An antibody Fv against an ArsR family transcriptional regulator

Let's begin with an arginine. It sits on a helix of our target, an ArsR family transcriptional regulator from Negativicutes, and both chains of the starting antibody meet it. Glutamates flank it on the helix, and nearby strands carry a pair of aspartates and a small nonpolar patch.

Here is the target: MKDLAQIFKALGDETRLEIVKMLRGRQLCVCEIMDAFKLSQPAISHHLKILRQAGVIDDAKEGKWVFYSLNPEAFRLIEAFLTQIRRLDEGEARRRPCSPYQIQQEEEEE

And here is the starting Fv: VH: QVQLVQSGAEVKKPGASVKVSCKASGYTFTFYRIHWVRQAPGQGLEWMGYIFPGRGDTKYNEKFRGKATMTSDTSASTAYMELSSLRSDDTAVYYCARTGFGSLALAYWGQGTTVTVSS VL: DIVMTQSPSTLSASVGDRVTITCKASQDVLKYLAWYQQKPGKAPKLLISDASTLQSGVPSRFSGSGSGTEFTLTISSLQPDDFATYFCQQYLVNPLTFGQGTKLEIK

Predicted structure:
Amino acid sequence: MKDLAQIFKALGDETRLEIVKMLRGRQLCVCEIMDAFKLSQPAISHHLKILRQAGVIDDAKEGKWVFYSLNPEAFRLIEAFLTQIRRLDEGEARRRPCSPYQIQQEEEEE
Amino acid sequence: QVQLVQSGAEVKKPGASVKVSCKASGYTFTFYRIHWVRQAPGQGLEWMGYIFPGRGDTKYNEKFRGKATMTSDTSASTAYMELSSLRSDDTAVYYCARTGFGSLALAYWGQGTTVTVSS
Amino acid sequence: DIVMTQSPSTLSASVGDRVTITCKASQDVLKYLAWYQQKPGKAPKLLISDASTLQSGVPSRFSGSGSGTEFTLTISSLQPDDFATYFCQQYLVNPLTFGQGTKLEIK
Repeated sequence: MKDLAQIFKALGDETRLEIVKMLRGRQLCVCEIMDAFKLSQPAISHHLKILRQAGVIDDAKEGKWVFYSLNPEAFRLIEAFLTQIRRLDEGEARRRPCSPYQIQQEEEEE
Repeated sequence: QVQLVQSGAEVKKPGASVKVSCKASGYTFTFYRIHWVRQAPGQGLEWMGYIFPGRGDTKYNEKFRGKATMTSDTSASTAYMELSSLRSDDTAVYYCARTGFGSLALAYWGQGTTVTVSS
Repeated sequence: DIVMTQSPSTLSASVGDRVTITCKASQDVLKYLAWYQQKPGKAPKLLISDASTLQSGVPSRFSGSGSGTEFTLTISSLQPDDFATYFCQQYLVNPLTFGQGTKLEIK
């Protein structure tokens, strides 16, 4: 649950969502990501750091280059959470009055 | 072509340790997690954990924490799993495996390493 | 831990038969279910991922279905090469867990 909150915070940004879409099916370096945006390298690196720290993306070195790719575990966690919430809405239909006051005016005497 | 080639069979006495290697080729070693799975004789498959060589991150099945230690050598494109304080019930075939791109299913498997622990 | 239970444990069938193997999860695993084939002395081979996605190079006679807690592997027309042990595996929750296996034998 704590990890999930960090994932949602990381995805709650327009630029970071676009970076995630861009990484679908790909492994990209900073330069390739920068080419798609009109942002400075420090700005893109900042977004990548947030995504990496939340576990949304992986970074790996190959030679002198750092490459980024999506981490499927993060998206598995999101899907699991959303599906569970949907099923709880469809699940056990237990109803309890939200009112703190209960009317006990009717007494049934045999 | 993605290949995972494991070290040869080992026969050990109780209390010893063993280090199994898994050499990867045909892909960029640092980009994928390497999982370890064991299979005791006549038994099913049991997930032990993984290492991500790109950062050295590990995740263990708690059942094997303290028993197994997973490491990697990126210059040799090789993952390792060391088993300590061996017991007879550690006798099994140990597999390394890699996920498919963007997937959590284990698409590529090493040939397995048989570890036999006998008194 | 999520317990994966396969049925049957052993299945005898003839070449050309249609066979079905069932996998039940003790908890909802969504679609995060894989099927593997294993022959004696060999490593497992991934057949199906995400409950129903056929892996490249796997014959189309293999199919997977189901979601949540019940999953099925179907072989539409058995071939001699299909006699092996089959495992399901969930990968929604750590630790990843496998079914106990279903041995498919020639009748």

Every structure and binding effect I describe is inferred by computation, and none is measured. Binder residues carry H: for the heavy chain or L: for the light, while target residues have no prefix. Numbering runs sequentially along each chain rather than by an antibody scheme. Each mutant is made from, and compared with, the best design so far, which I call the reference.

Mutant 1. We start with L:L30Q in CDR-L1, and predicted affinity is essentially unchanged. The leucine rests against Glu79, Ala80 and Thr83 on the helix. Glutamine lets go of Glu79, keeps the others and hydrogen-bonds to the Ala80 backbone. That looks like an even trade, and the starting design remains our reference.

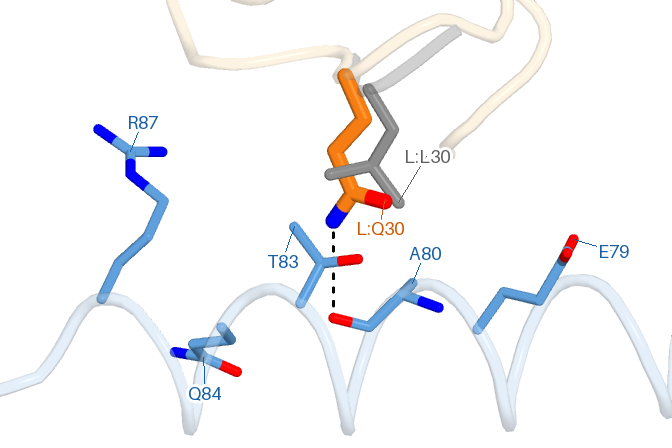
L:L30Q beside Glu79, Ala80 and Thr83, with the old side chain gray, the new one orange and target residues blue. Each close-up shows one of several predicted models, with close polar atoms joined by dashes; the text counts only contacts that most of the models share.

Mutant 2. With L:Y91H in CDR-L3, predicted affinity increases. Both residues hydrogen-bond to Arg76 through their backbone, so the differences lie nearby: L:Asn94 gains a hydrogen bond to Glu73, while L:Leu92 loses its backbone bond to Arg76. Perhaps the smaller ring lets the loop settle differently. We carry the histidine forward.

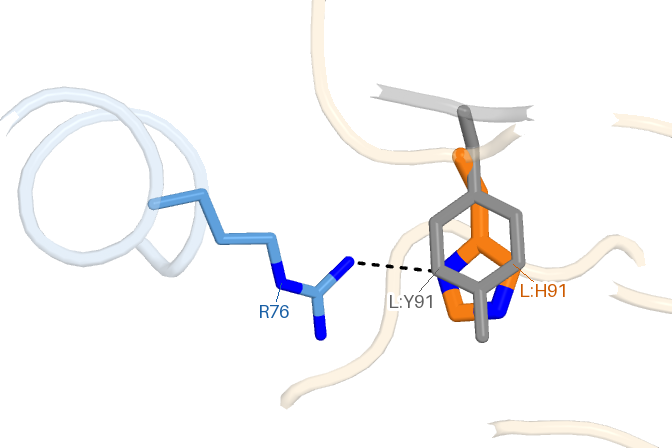
L:Y91H shown with Arg76.

Mutant 3. Further along that loop, L:N94T increases predicted affinity. Asparagine already hydrogen-bonds to Glu73, but threonine engages it through both side chain and backbone, and packs against it too. L:Val93 now meets Leu77 and L:Leu30 meets Ala80, although H:Tyr50 releases Glu73 and H:Phe101 releases Gln27. A short side chain offering both hydroxyl and methyl seems to suit this glutamate. This mutant becomes the reference.

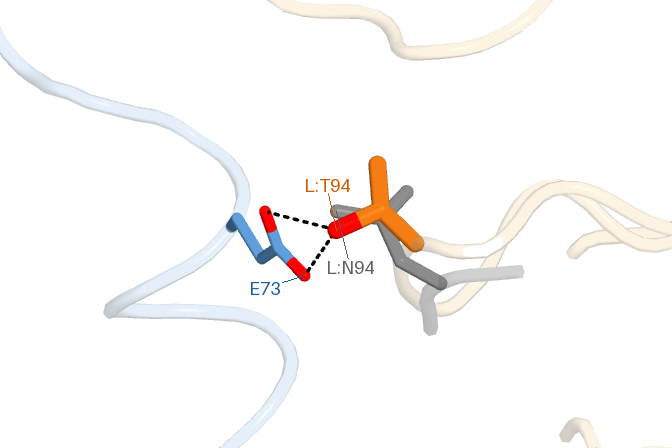
L:N94T next to Glu73.

Mutant 4. Turning to CDR-H2, we try H:R55E, and predicted affinity decreases sharply. The arginine lies against Arg52 and Asp59, forming a salt bridge with the aspartate while sharing the charge of Arg52. The mutant cannot be placed reliably on the target, so repulsion between glutamate and Asp59 is only a plausible explanation. We keep the reference.

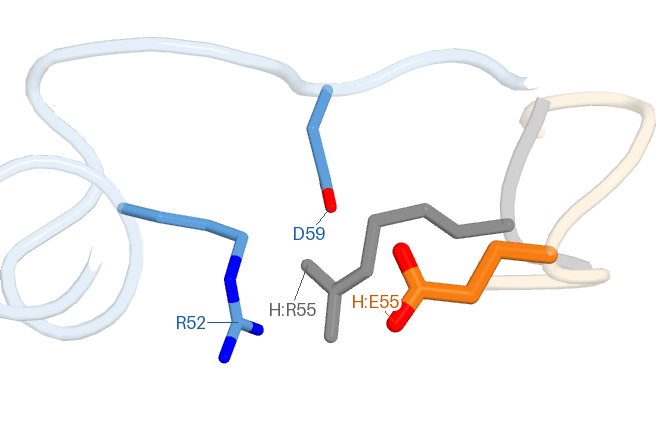
H:R55E laid onto the reference pose, with Arg52 and Asp59.

Mutant 5. H:R33H, in CDR-H1, brings a large decrease in predicted affinity. The arginine forms a salt bridge with Asp58 on the strand. Histidine is shorter and mostly neutral, so it probably cannot replace that pairing, though the modelled complex is too uncertain to tell us. The arginine stays.

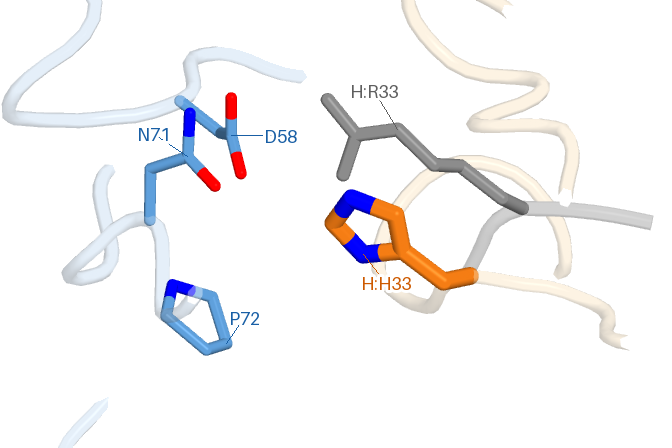
H:R33H with Asp58, Asn71 and Pro72.

Mutant 6. In CDR-H3, H:G102V decreases predicted affinity. The backbone hydrogen bond to Arg76 survives, and the losses appear on the other chain: L:Val93 leaves Leu77, and L:Thr94 loses its packing and backbone bond with Glu73. A branched side chain where there was none may nudge the neighbouring loop. We retain glycine.

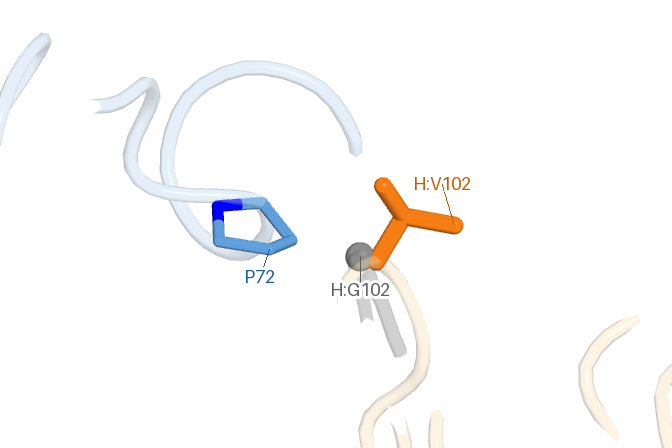
H:G102V shown with Pro72.

Mutant 7. Next is H:F31D in CDR-H1, where predicted affinity decreases steeply. The phenyl ring covers Gln27, Ala60 and Phe67. Aspartate hydrogen-bonds to Gln27 but gives up that packing and brings a negative charge close to Glu62, which loses its hydrogen bond from H:Thr30. New contacts elsewhere with Glu73 and Arg76 do not compensate. Lost nonpolar cover and repulsion probably both count, and the phenylalanine stays.

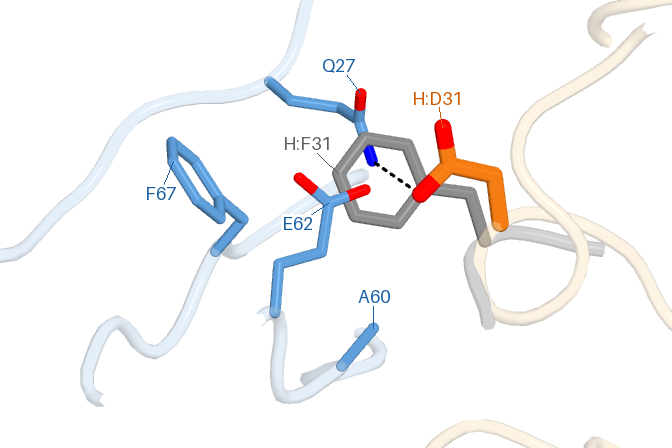
H:F31D among Gln27, Ala60, Glu62 and Phe67.

Mutant 8. L:V93K, in CDR-L3, leaves predicted affinity about level. Lysine lies against Glu73 and Leu77 just as valine does, and L:His91 picks up a hydrogen bond to Arg76. Presumably the hydrocarbon stem of lysine can stand in for valine, while its charge finds no partner. The reference is unchanged.

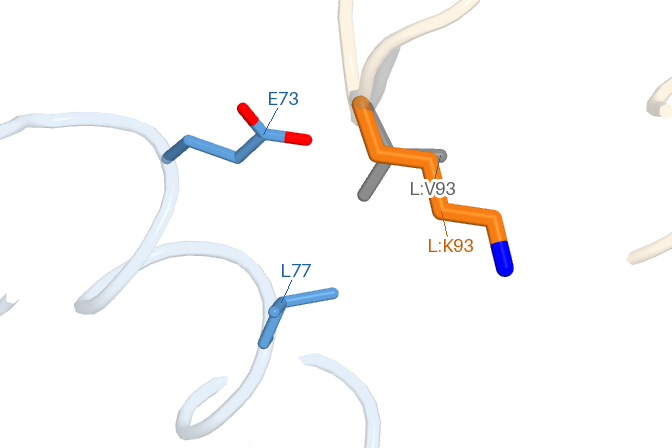
L:V93K beside Glu73 and Leu77.

Mutant 9. One position back, L:L92I decreases predicted affinity. Leucine sits against Ala80, whereas isoleucine only grazes Ala80 and Arg76. The design slips even though H:Lys59 gains a salt bridge to Glu73 and H:Phe101 reaches Arg26 and Gln27. These side chains are isomers, so shape is the likely issue: branching next to the backbone may fit the helix less well. We keep leucine.

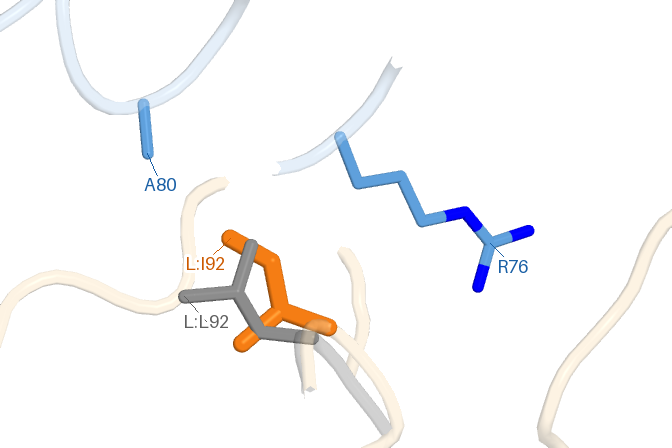
L:L92I with Arg76 and Ala80.

Mutant 10. Back in CDR-H2, H:R55N increases predicted affinity. Asparagine gives up the salt bridge to Asp59, but stays against that residue and hydrogen-bonds to its side chain and backbone. The positive charge beside Arg52 is gone, and H:Asp57 now pairs with Arg52. H:Lys59 also pairs with Glu73, while L:Leu30 loses Ala80. Taken with the glutamate mutant, this suggests that a neutral polar group suits a spot between opposite charges, where either charge would face some repulsion. This is our new reference.

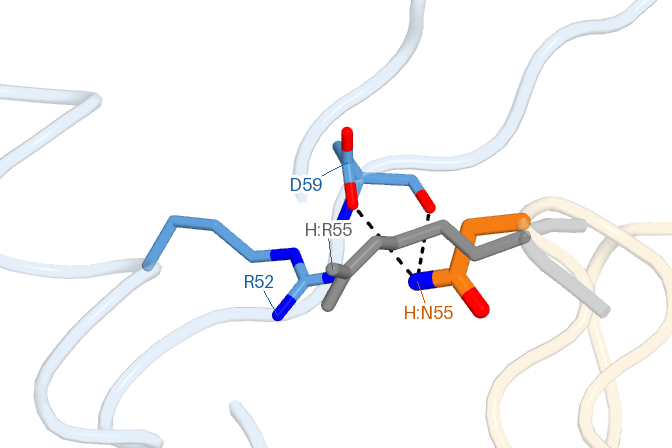
H:R55N shown with Arg52 and Asp59.

Mutant 11. Predicted affinity holds steady with H:F101W in CDR-H3. In the reference, phenylalanine touches only Gly25, while tryptophan spreads across Gly25, Arg26 and Gln27. H:Phe31 also reaches Glu62, and L:Leu30 regains Ala80. The contacts do not explain why this broader coverage earns nothing, and we stay with phenylalanine.

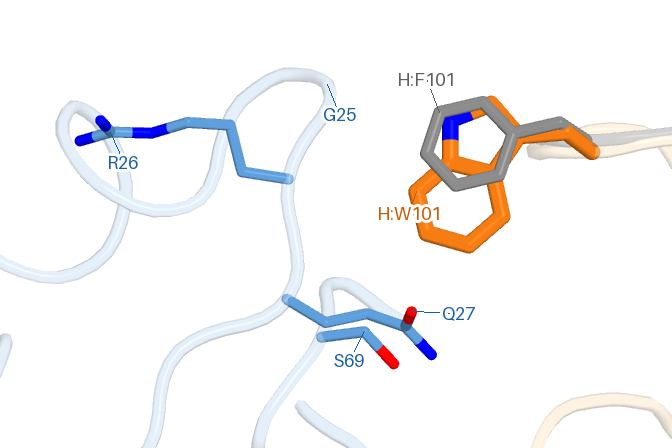
H:F101W alongside Gly25, Arg26 and Gln27.

Mutant 12. When we make H:F52K in CDR-H2, predicted affinity decreases. The ring lies over Asp58 and Ala60, and lysine exchanges that packing for a salt bridge to Asp58. Meanwhile H:Asp57 ends up near the like-charged Asp58. Since that aspartate already has H:Arg33 as a partner, another cation may be worth less than the ring, even with light-chain gains at Ala80 and Arg76. The mutation is dropped.

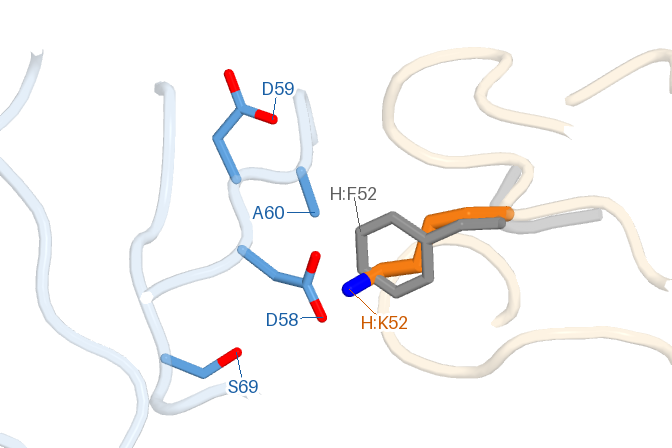
H:F52K near Asp58, Asp59 and Ala60.

Mutant 13. L:D28L, in CDR-L1, makes no appreciable difference to predicted affinity. A salt bridge with Arg87 gives way to nonpolar contact with Thr83, while L:Leu30 meets Ala80 and L:Val93 meets Glu73. The added packing appears to balance the lost ion pair, and the reference stands.

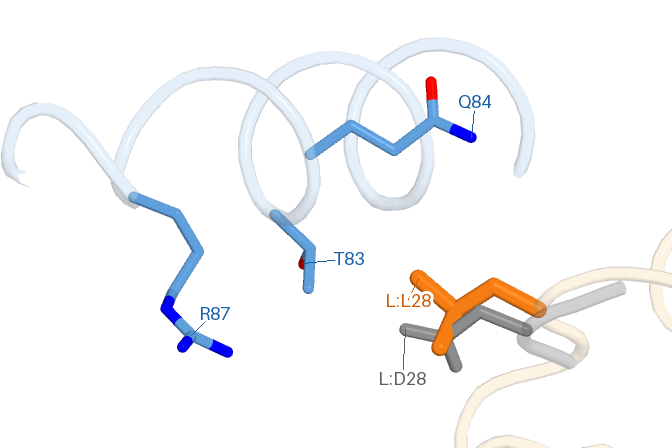
L:D28L with Thr83, Gln84 and Arg87.

Mutant 14. With H:K59R in CDR-H2, predicted affinity is much the same. Either residue forms a salt bridge with Glu73, so the form of the positive group seems to matter little. The light chain adds the same contacts with Ala80 and Glu73 as in the previous mutant, without evident benefit. Lysine stays.

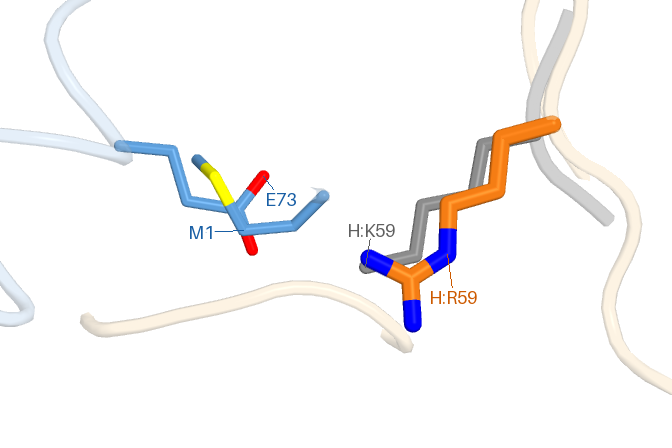
H:K59R shown with Met1 and Glu73.

Mutant 15. Returning to CDR-L3, L:T94R leaves predicted affinity about where it is. Arginine still lies against Glu73 and replaces threonine's hydrogen bonds with a salt bridge. H:Tyr50 recovers its hold on Glu73, but H:Lys59 loses its own, and L:Val93 leaves Leu77. The glutamate seems merely to swap partners, so we keep threonine.

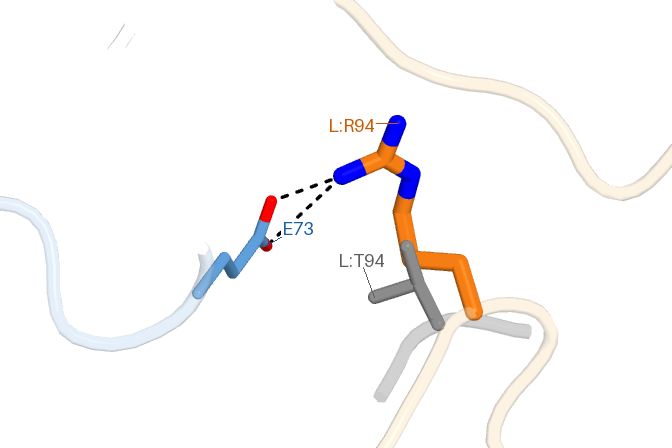
L:T94R beside Glu73.

Mutant 16. H:F31W, in CDR-H1, produces a decrease in predicted affinity. Tryptophan keeps phenylalanine's contacts with Gln27 and Phe67 but misses Ala60, and a new hydrogen bond from L:His91 to Arg76 does not make up for it. The penalty is milder than with aspartate, which suggests that this patch wants an aromatic ring of the smaller size. Phenylalanine remains.

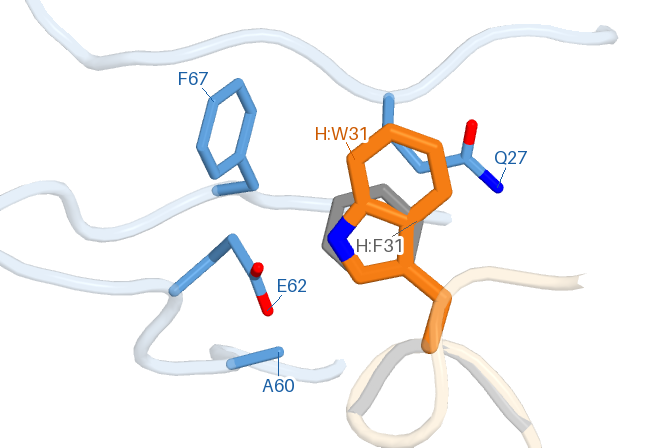
H:F31W with Gln27, Ala60, Glu62 and Phe67.

Mutant 17. With H:G54L in CDR-H2, predicted affinity decreases greatly. The glycine makes a backbone-to-backbone hydrogen bond with Lys61. No dependable binding arrangement emerges for the mutant, so I can only suggest that leucine crowds this close approach or disfavors a turn that glycine allows. We keep glycine.

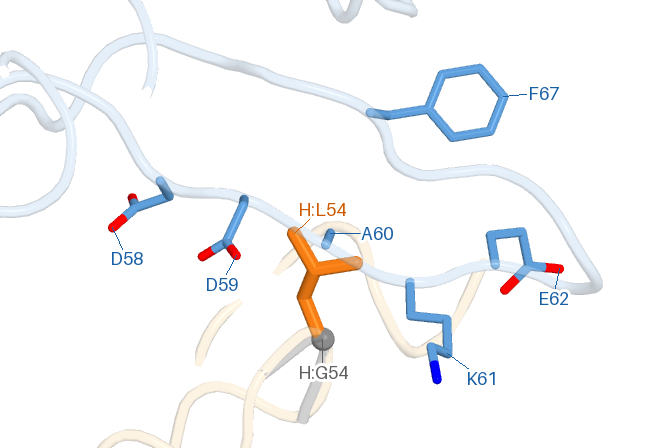
H:G54L laid onto the reference pose, with Asp58 through Glu62 and Phe67.

The best design overall is therefore mutant 10, which carries L:Y91H, L:N94T and H:R55N. Its predicted affinity is far above that of the start, and its interface is modelled with confidence.

Here is its sequence: VH: QVQLVQSGAEVKKPGASVKVSCKASGYTFTFYRIHWVRQAPGQGLEWMGYIFPGNGDTKYNEKFRGKATMTSDTSASTAYMELSSLRSDDTAVYYCARTGFGSLALAYWGQGTTVTVSS VL: DIVMTQSPSTLSASVGDRVTITCKASQDVLKYLAWYQQKPGKAPKLLISDASTLQSGVPSRFSGSGSGTEFTLTISSLQPDDFATYFCQQHLVTPLTFGQGTKLEIK

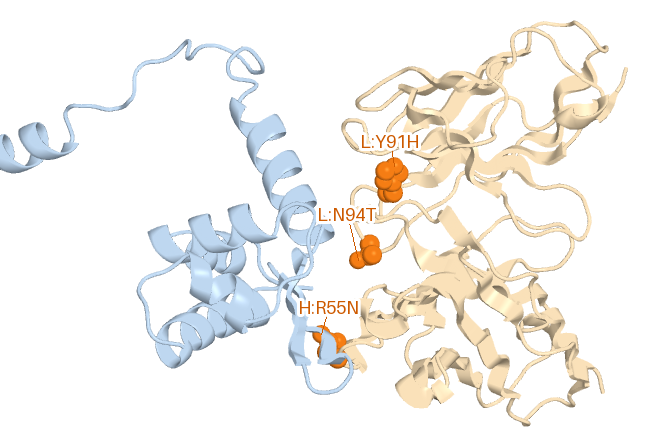
The whole final complex, with the target pale blue, the binder pale orange and the side chains that differ from the start as orange spheres.

So what does this target want? Along the strands, the predictions favor a long cation at H:33 for Asp58, phenylalanine at H:31 over Gln27, Ala60 and Phe67, and another ring at H:52 over Asp58 and Ala60. They favor glycine at H:54, where the backbones meet, and a neutral hydrogen-bonding side chain at H:55 for Asp59, leaving Arg52 to H:Asp57.

Along the helix, they favor leucine at L:92 against Arg76 and Ala80, histidine over tyrosine at L:91, and glycine at H:102, whose backbone holds Arg76. L:Tyr32 also meets Arg76 and Glu79, though no mutant tests it. Glu73 is served about equally by threonine or arginine at L:94, and by lysine or arginine at H:59. Positions L:28, L:30, L:93 and H:101 each tolerate the alternative tried.

Above all, the predictions warn against acids at H:31 or H:55, near the target's own carboxylates, against losing the arginine at H:33, and against bulk at H:54. They also disfavor valine at H:102, lysine at H:52, and even similar-looking replacements, tryptophan at H:31 or isoleucine at L:92, that loosen the fit against the target's alanines.